# Designing a minibinder for ribosomal protein uS11

How can a small protein grip a surface where positively charged lysines lie among polar groups, exposed backbone and hydrophobic side chains? Each polar group it buries gives up water and needs another partner. That is the problem at this site on small ribosomal subunit protein uS11 from Pelodictyon phaeoclathratiforme.

Target sequence: MATISKKKKKVKVTPEGAVHIKASFNNIMVTITDLQGNTVSWSSAGKNGFKGSKKNTPYASQITSEAAAKEAYDLGMRHVNVFIKGPGAGRDAAIRALQGAGLDVRTIKDITPLPHNGCRPPKRRRV

Starting binder, 94 residues: GDFEELAALKARIYNRLVELAGEERMGLFEIEVYYDEDDGDPRLRIIFFDLDGEPDFEQIFLANMLDEFDDENVDALAQFFVDMVEDDEAAHNQ

Predicted complex (target, then binder):
């Protein structure tokens, strides 16, 4: 059947949001959300046509991040906190691509799950 | 309405995940369409759980994202979730 537009008009977003980068050895996904966690834009290496081992490259990560970031920027997003999870060669490339698309990256946090350790002393901050 | 359209998307994603991962792995995913308590709008939420049973990755979609999901993008989303399972399984076999 021919394409029909079922999509409601995309609304502009607030200028603040979050970027969630989930990297794996075989893929990367960049999900950009509003402050409530609703997806504004998303992309993956596979969505951009990369296959197999080429999904696990800095270039695929750059393209993936750039695609998601440009859409969010066009919708009005300007400032983001970045949350990174998982291993991979392309984490730095994905972050640089966010900045190249015009987003102001305010914080970058690695949120890889920590071991459960309810008996451990509080961690002291270091630079 | 929007709820029914998101439920149809849920079914497409679920079916693709079964095709790619097999039914034995479906316990690692949760896919739900629900009404948000704050604004009353329907949402599709997808969660991947790591092999320790902890939530590892999630996405939440409103109906304004429905145009994003042609068959190729449903496949790309499902394949990413399956790639995460395969990475976790490979790490555990070391």
């Amino acid at each position: 059947m021919a394409t029909i537009s079922k999509k409601k008009k995309k609304v502009k977003v607030t200028p603040e949001g979050a970027v969630h980068i989930k990297a794996s050895f075989n893929n990367i996904m960049v999900t950009i959300t509003d402050l409530q966690g609703n997806t504004v834009s998303w992309s993956s290496a596979g969505k951009n046509g990369f296959k197999g081992s080429k999904k696990n490259t800095p270039y695929a990560s750059q393209i993936t991040s750039e695609a998601a970031a440009k859409e969010a920027y066009d919708l009005g997003m300007r400032h983001v906190n970045v949350f990174i999870k998982g291993p991979g060669a392309g984490r730095d490339a994905a972050i640089r691509a966010l900045q190249g698309a015009g987003l102001d990256v305010r914080t970058i946090k690695d949120i890889t799950p920590l071991p459960h350790n309810g008996c451990r002393p509080p961690k002291r901050r270091r630079v | 309405g929007d709820f029914e359209e998101l439920a149809a998307l849920k079914a497409r994603i679920y079916n693709r995940l079964v095709e790619l991962a097999g039914e034995e792995r479906m316990g690692l995913f949760e896919i739900e369409v629900y009404y948000d308590e704050d604004d009353g709008d329907p949402r599709l939420r997808i969660i991947f759980f790591d092999l320790d049973g902890e939530p590892d990755f999630e996405q939440i979609f409103l109906a304004n994202m429905l145009d994003e999901f042609d068959d190729e993008n449903v496949d790309a989303l499902a394949q990413f979730f399956v790639d995460m399972v395969e990475d976790d399984e490979a790490a555990h076999n070391q």

The binder meets the target mainly through strand 3 and helices 3 and 4. All structures and outcomes here come from computation, not from laboratory measurement. Each candidate makes substitutions in the running best, which is initially the starting binder.

## 1. D2W/N64W/F80M/M84Q

On binder helix 4, F80 lies against target K22, N27, I28 and M29, and M84 against K22. Binder D2 and N64 only graze the target's N-terminal lysines. What does replacing all four do?

Prediction: The candidate scores below the running best. The pose shifts, and both new tryptophans find contacts. Binder M80 meets target M29, W42 and S44, while Q84 hardly reaches the surface. Lost packing around target K22 may outweigh the gains.

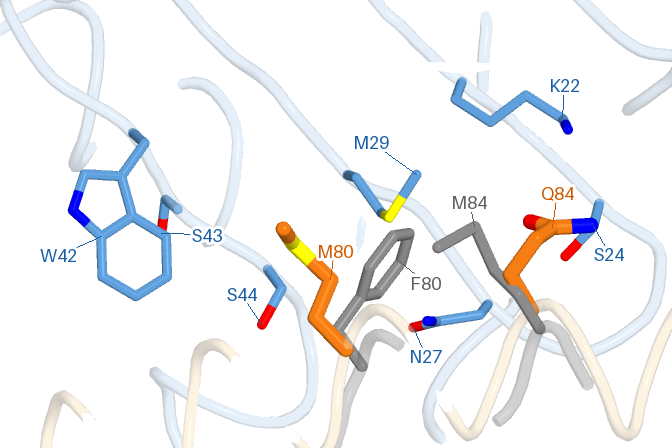
F80M/M84Q, with old side chains gray, new ones orange, and target residues including K22, M29 and W42 blue. Dashes in these pictures mark polar contacts in a single prediction; only those that persist from model to model count as bonds in the text.

## 2. D2W/E5Y/E68D/D87H

Binder D87, on helix 4, hydrogen-bonds to target S24, N26 and the F25 backbone. E68, on helix 3, pairs with target K10 and K47, while binder D2 and E5 make little or no contact. How does this set fare?

Prediction: It scores far below the running best. Binder H87 rests on target S24, F25 and P87 without those hydrogen bonds, and D68 pairs with target K6. Losing the aspartate's polar network is a plausible cause.

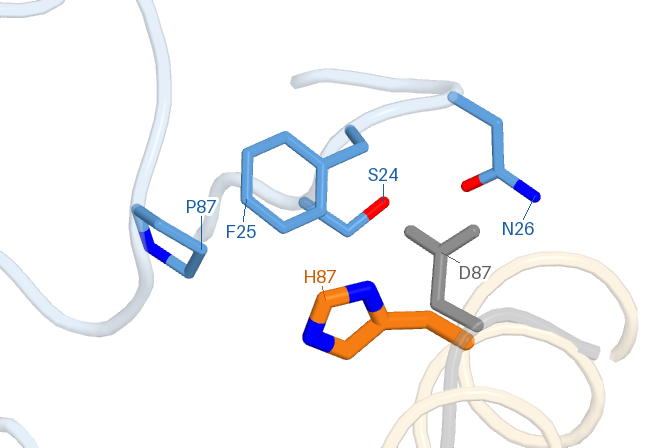
D87H beside target S24, F25, N26 and P87.

## 3. D56Q/N64Y/E68D/D87E

On strand 3, binder D56 forms salt bridges with target K22 and K85. Binder N64 is peripheral, E68 pairs with lysines, and D87 bonds around target F25. Are these substitutions tolerated?

Prediction: The result is probably below the running best. In a shifted pose, binder Q56 hydrogen-bonds to target K85 and H116 but has no salt bridges. Binder E87 merely touches target S24, suggesting that length matters there as well as charge.

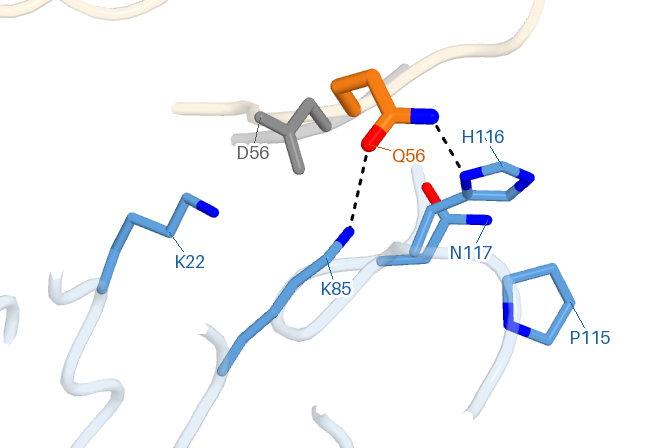
D56Q with target K22, K85 and H116.

## 4. D56Q/L62G

Binder D56 bridges two target lysines, and L62, in the loop after strand 3, rests on target N38. What follows from removing one's charge and the other's side chain?

Prediction: This pair scores below the running best. Both salt bridges and the residue 62 contact disappear, as does the bond between the backbones of binder I60 and target T39. Either substitution could be responsible, with glycine perhaps loosening the strand's end.

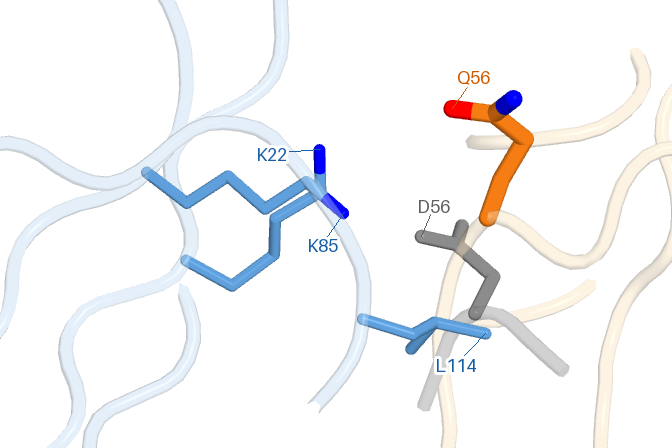
D56Q near target K22, K85 and L114.

## 5. D2E/F81Y

Binder D2, on helix 1, brushes target K8, and F81, on helix 4, has no lasting target contact. Do two conservative substitutions register?

Prediction: The candidate scores above the running best and replaces it. The pose shifts, but neither new residue steadily touches the target, so the contacts do not explain the gain.

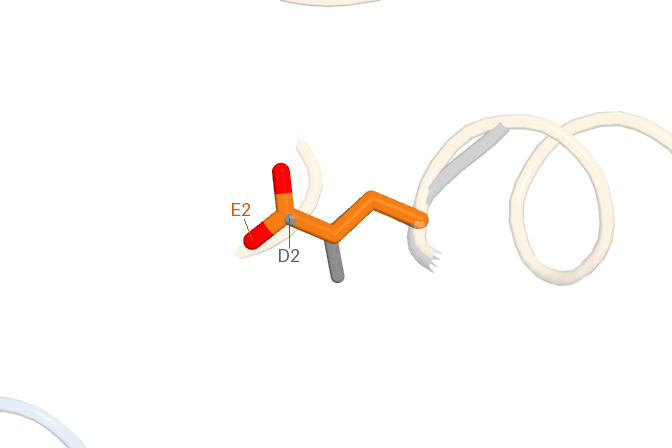
D2E, with the old binder laid onto the new pose and no target residue near enough to draw.

## 6. D56N/F61Y/L66A/D87T

Binder D56 pairs with target K22 and K85, F61 covers target T39 and W42, and D87 bonds to the target's F25 backbone. Binder L66 has no steady partner. Where does this combination land?

Prediction: It lands far below the running best. The pose moves, and binder Y61 keeps its neighbors, but N56 trades salt bridges for a hydrogen bond and T87 loses the backbone bond. Removing the two carboxylates is the likeliest cost.

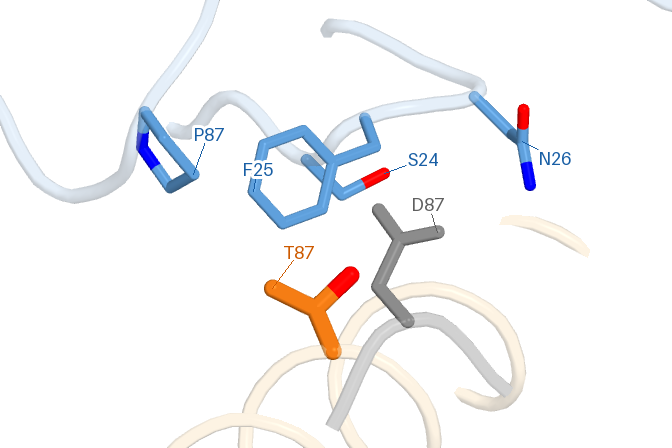
D87T alongside target S24, F25, N26 and P87.

## 7. P55V/E58A/E68D/M84L

Binder loop residue P55 skims target K85, and E58 makes no regular contact. Binder E68 meets target W42 and K47, and M84 lies against target K22. What happens when all four change?

Prediction: The score is about level with the running best, which stays. In an altered pose, binder V55 reaches target L114 and P121, D68 pairs with target K10, and L84 retains target K22. Small losses at binder D56, D83 and D87 may offset the additions.

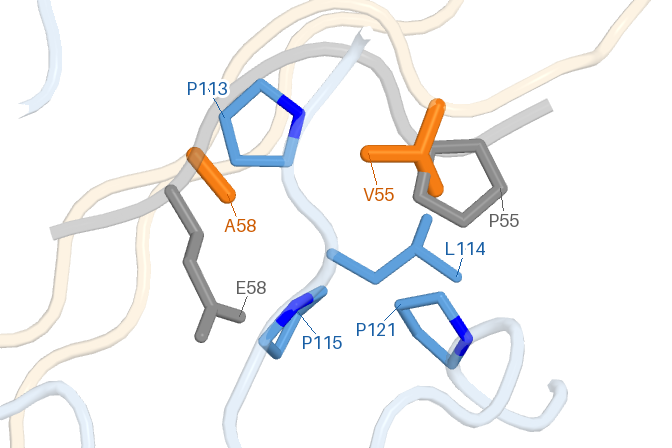
P55V/E58A with target L114, P115 and P121.

## 8. E24F/I60S/E68Y/D83Y

Binder D83, on helix 4, bonds to target N27 and K55, E68 pairs with target K47, and I60 bonds through its backbone to target T39. Binder E24 is outside the interface. How do three aromatics and a serine compare?

Prediction: They score far below the running best. The pose shifts, though binder S60 keeps the backbone bonds. Binder Y68 and Y83 hydrogen-bond to target E71 and K55, respectively. Neutral tyrosines cannot form the former salt bridges, which may account for the drop.

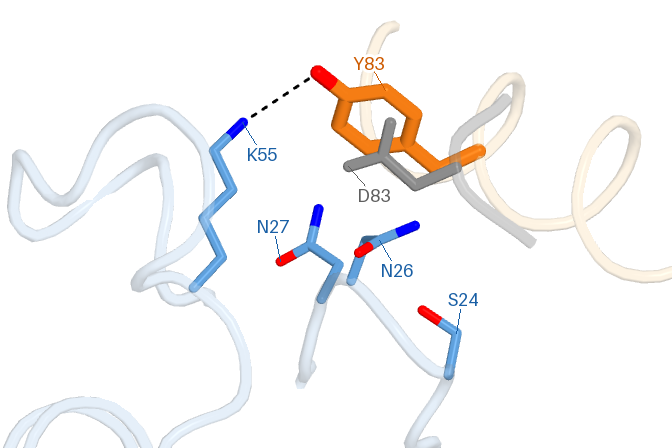
D83Y next to target N26, N27 and K55.

## 9. D56Q/E58P/L62G/E68Q

Binder D56 and E68 pair with target lysines, L62 touches target N38, and E58 sits in strand 3 without a target partner. What is the joint effect?

Prediction: The score falls far below the running best. Binder P58 finds target L114 and C119 in a shifted pose, but Q56 and Q68 form no salt bridges, and G62 loses contact. Proline, lacking a backbone NH, may also disturb the strand, whose backbone pairing with target T39 breaks.

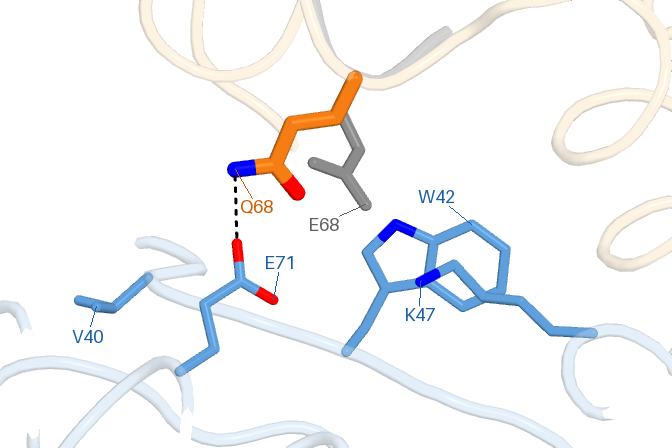
E68Q among target W42, K47 and E71.

## 10. D67Q/D83H

Binder D67, on helix 3, grazes target K7, while D83 contacts target N26, N27 and K55. Can glutamine and histidine stand in?

Prediction: Together they score below the running best. With the pose changed, binder Q67 settles on target K7, and H83 bonds to target N27 and S53. As with tyrosine at 83, the salt bridge to target K55 is missing, pointing to a role for negative charge.

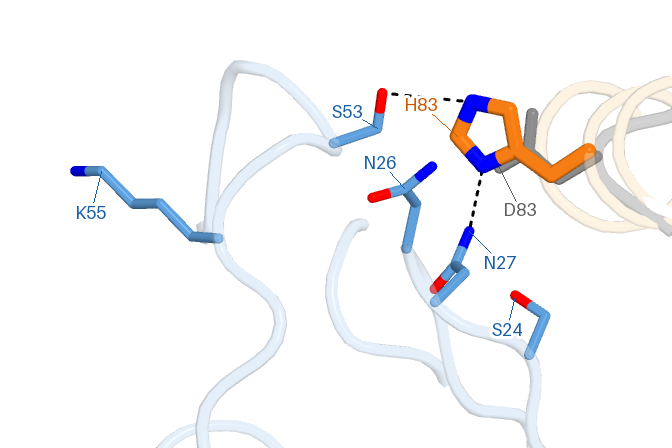
D83H with target N27, S53 and K55.

## 11. G1S/E30R/L62M/E68D

Binder G1 and E30, the latter on strand 1, lack steady contacts. Binder L62 touches target N38, and E68 meets target W42 and K47. How does this candidate compare?

Prediction: It edges slightly above the running best and is carried forward. The pose shifts, with binder M62 keeping target N38 and D68 pairing with target K8. Since E68D also appears in level and lower-scoring candidates, it cannot take the credit.

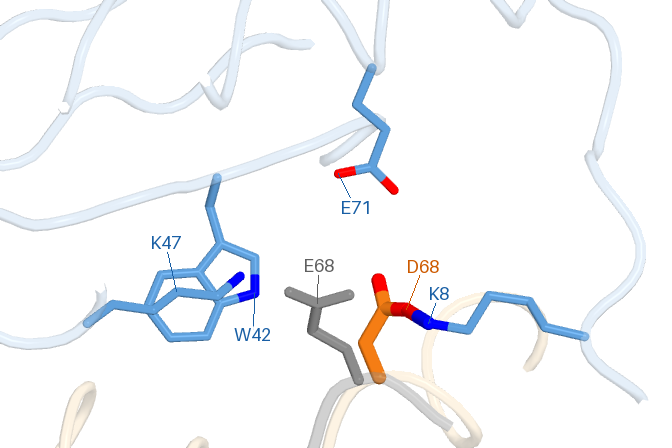
E68D with target K8, W42, K47 and E71.

## 12. R16A/I47T/D50T/M84L

Binder R16, on helix 1, and I47 and D50, on strand 2, have no consistent target partners. Binder M84 leans on target K22. Does the score move?

Prediction: The candidate scores slightly above the running best and takes its place. Binder L84 keeps the same contact, and the other three gain none. Leucine may suit the lysine's hydrocarbon stem, but the contacts reveal no clear cause.

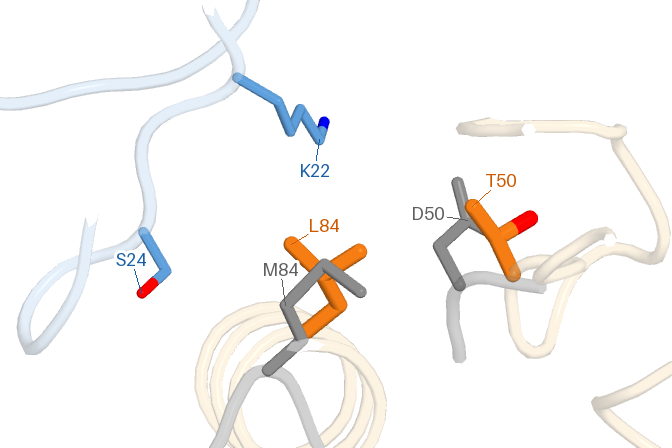
M84L/D50T, with target K22 and S24.

## 13. T47V/E58S/D68E/D70T

In the running best, binder D68 now has no salt bridge and lies near the like-charged target E71. Binder T47, E58 and loop residue D70 make no steady contacts. What do these substitutions bring?

Prediction: The score is essentially unchanged, and the running best is kept. Binder E68 regains target K47 but remains near E71, suggesting that either acid can serve here.

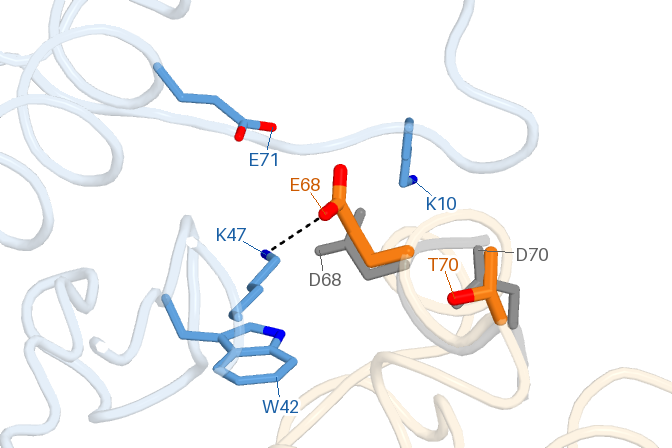
D68E/D70T with target W42, K47 and E71.

## 14. F3Y/D56Q/M62G/L84M

Binder D56 pairs with target K22 and K85, M62 rests on target N38, and L84 on target K22. Binder F3, on helix 1, is off the interface. How does this set score?

Prediction: It comes in below the running best. Binder M84 keeps its contact, but Q56 has only a hydrogen bond to target K85, G62 loses target N38, and F57 leaves target M29. The resemblance to candidate 4 implicates positions 56 and 62 without separating them.

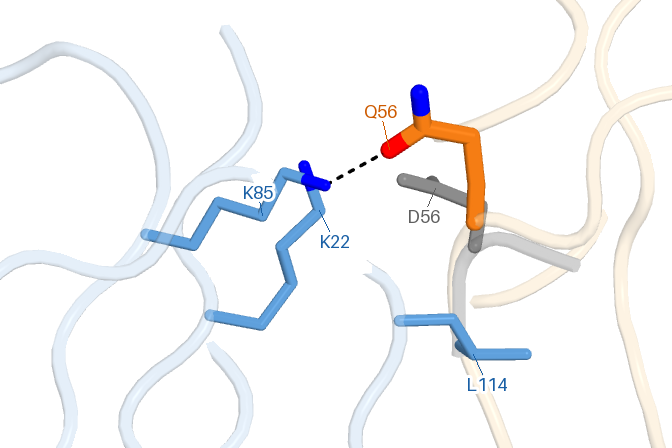
D56Q beside target K22, K85 and L114.

## What the target asks of a binder

The overall best is candidate 12: SEFEELAALKARIYNALVELAGEERMGLFRIEVYYDEDDGDPRLRITFFTLDGEPDFEQIFMANMLDDFDDENVDALAQFYVDLVEDDEAAHNQ

It carries G1S/D2E/R16A/E30R/I47T/D50T/L62M/E68D/F81Y/M84L and scores far above the start. Its interface is confidently predicted and largely preserves the original contacts, leaving much of the gain unexplained.

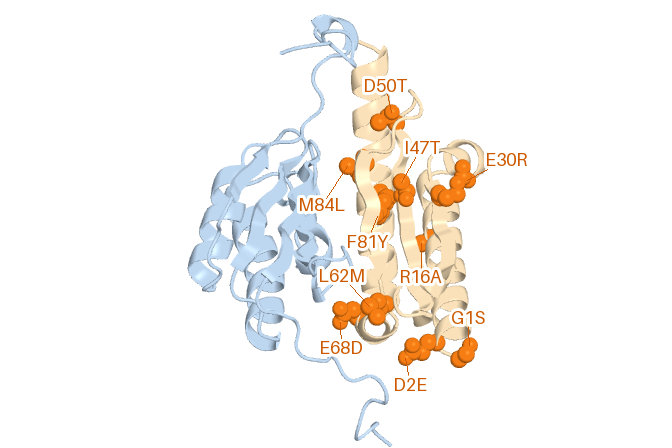
The final complex, with the target pale blue, the binder pale orange and side chains that differ from the start as orange spheres.

The predictions favor three binder aspartates: D56 for target K22 and K85, D83 for target N27 and K55, and D87 for the target backbone at F25. Candidates replacing any of them score lower, one only probably, though each also carries other substitutions. Position 68 accepts either acid, while its neutral replacements occur only in low-scoring combinations.

Between these polar anchors, the modelled binder pairs its backbone at I60 with target T39. Binder F57 and F80 cover target K22 and M29, and binder F61, F69 and L77 surround target W42, though most of these positions are never varied. Leucine or methionine suits binder positions 62 and 84.

The predictions argue against neutralizing the three aspartates, placing glycine at 62, or thinning the packing at 80 and 84. New contacts with the target's tails do not appear to compensate for losses at this central site.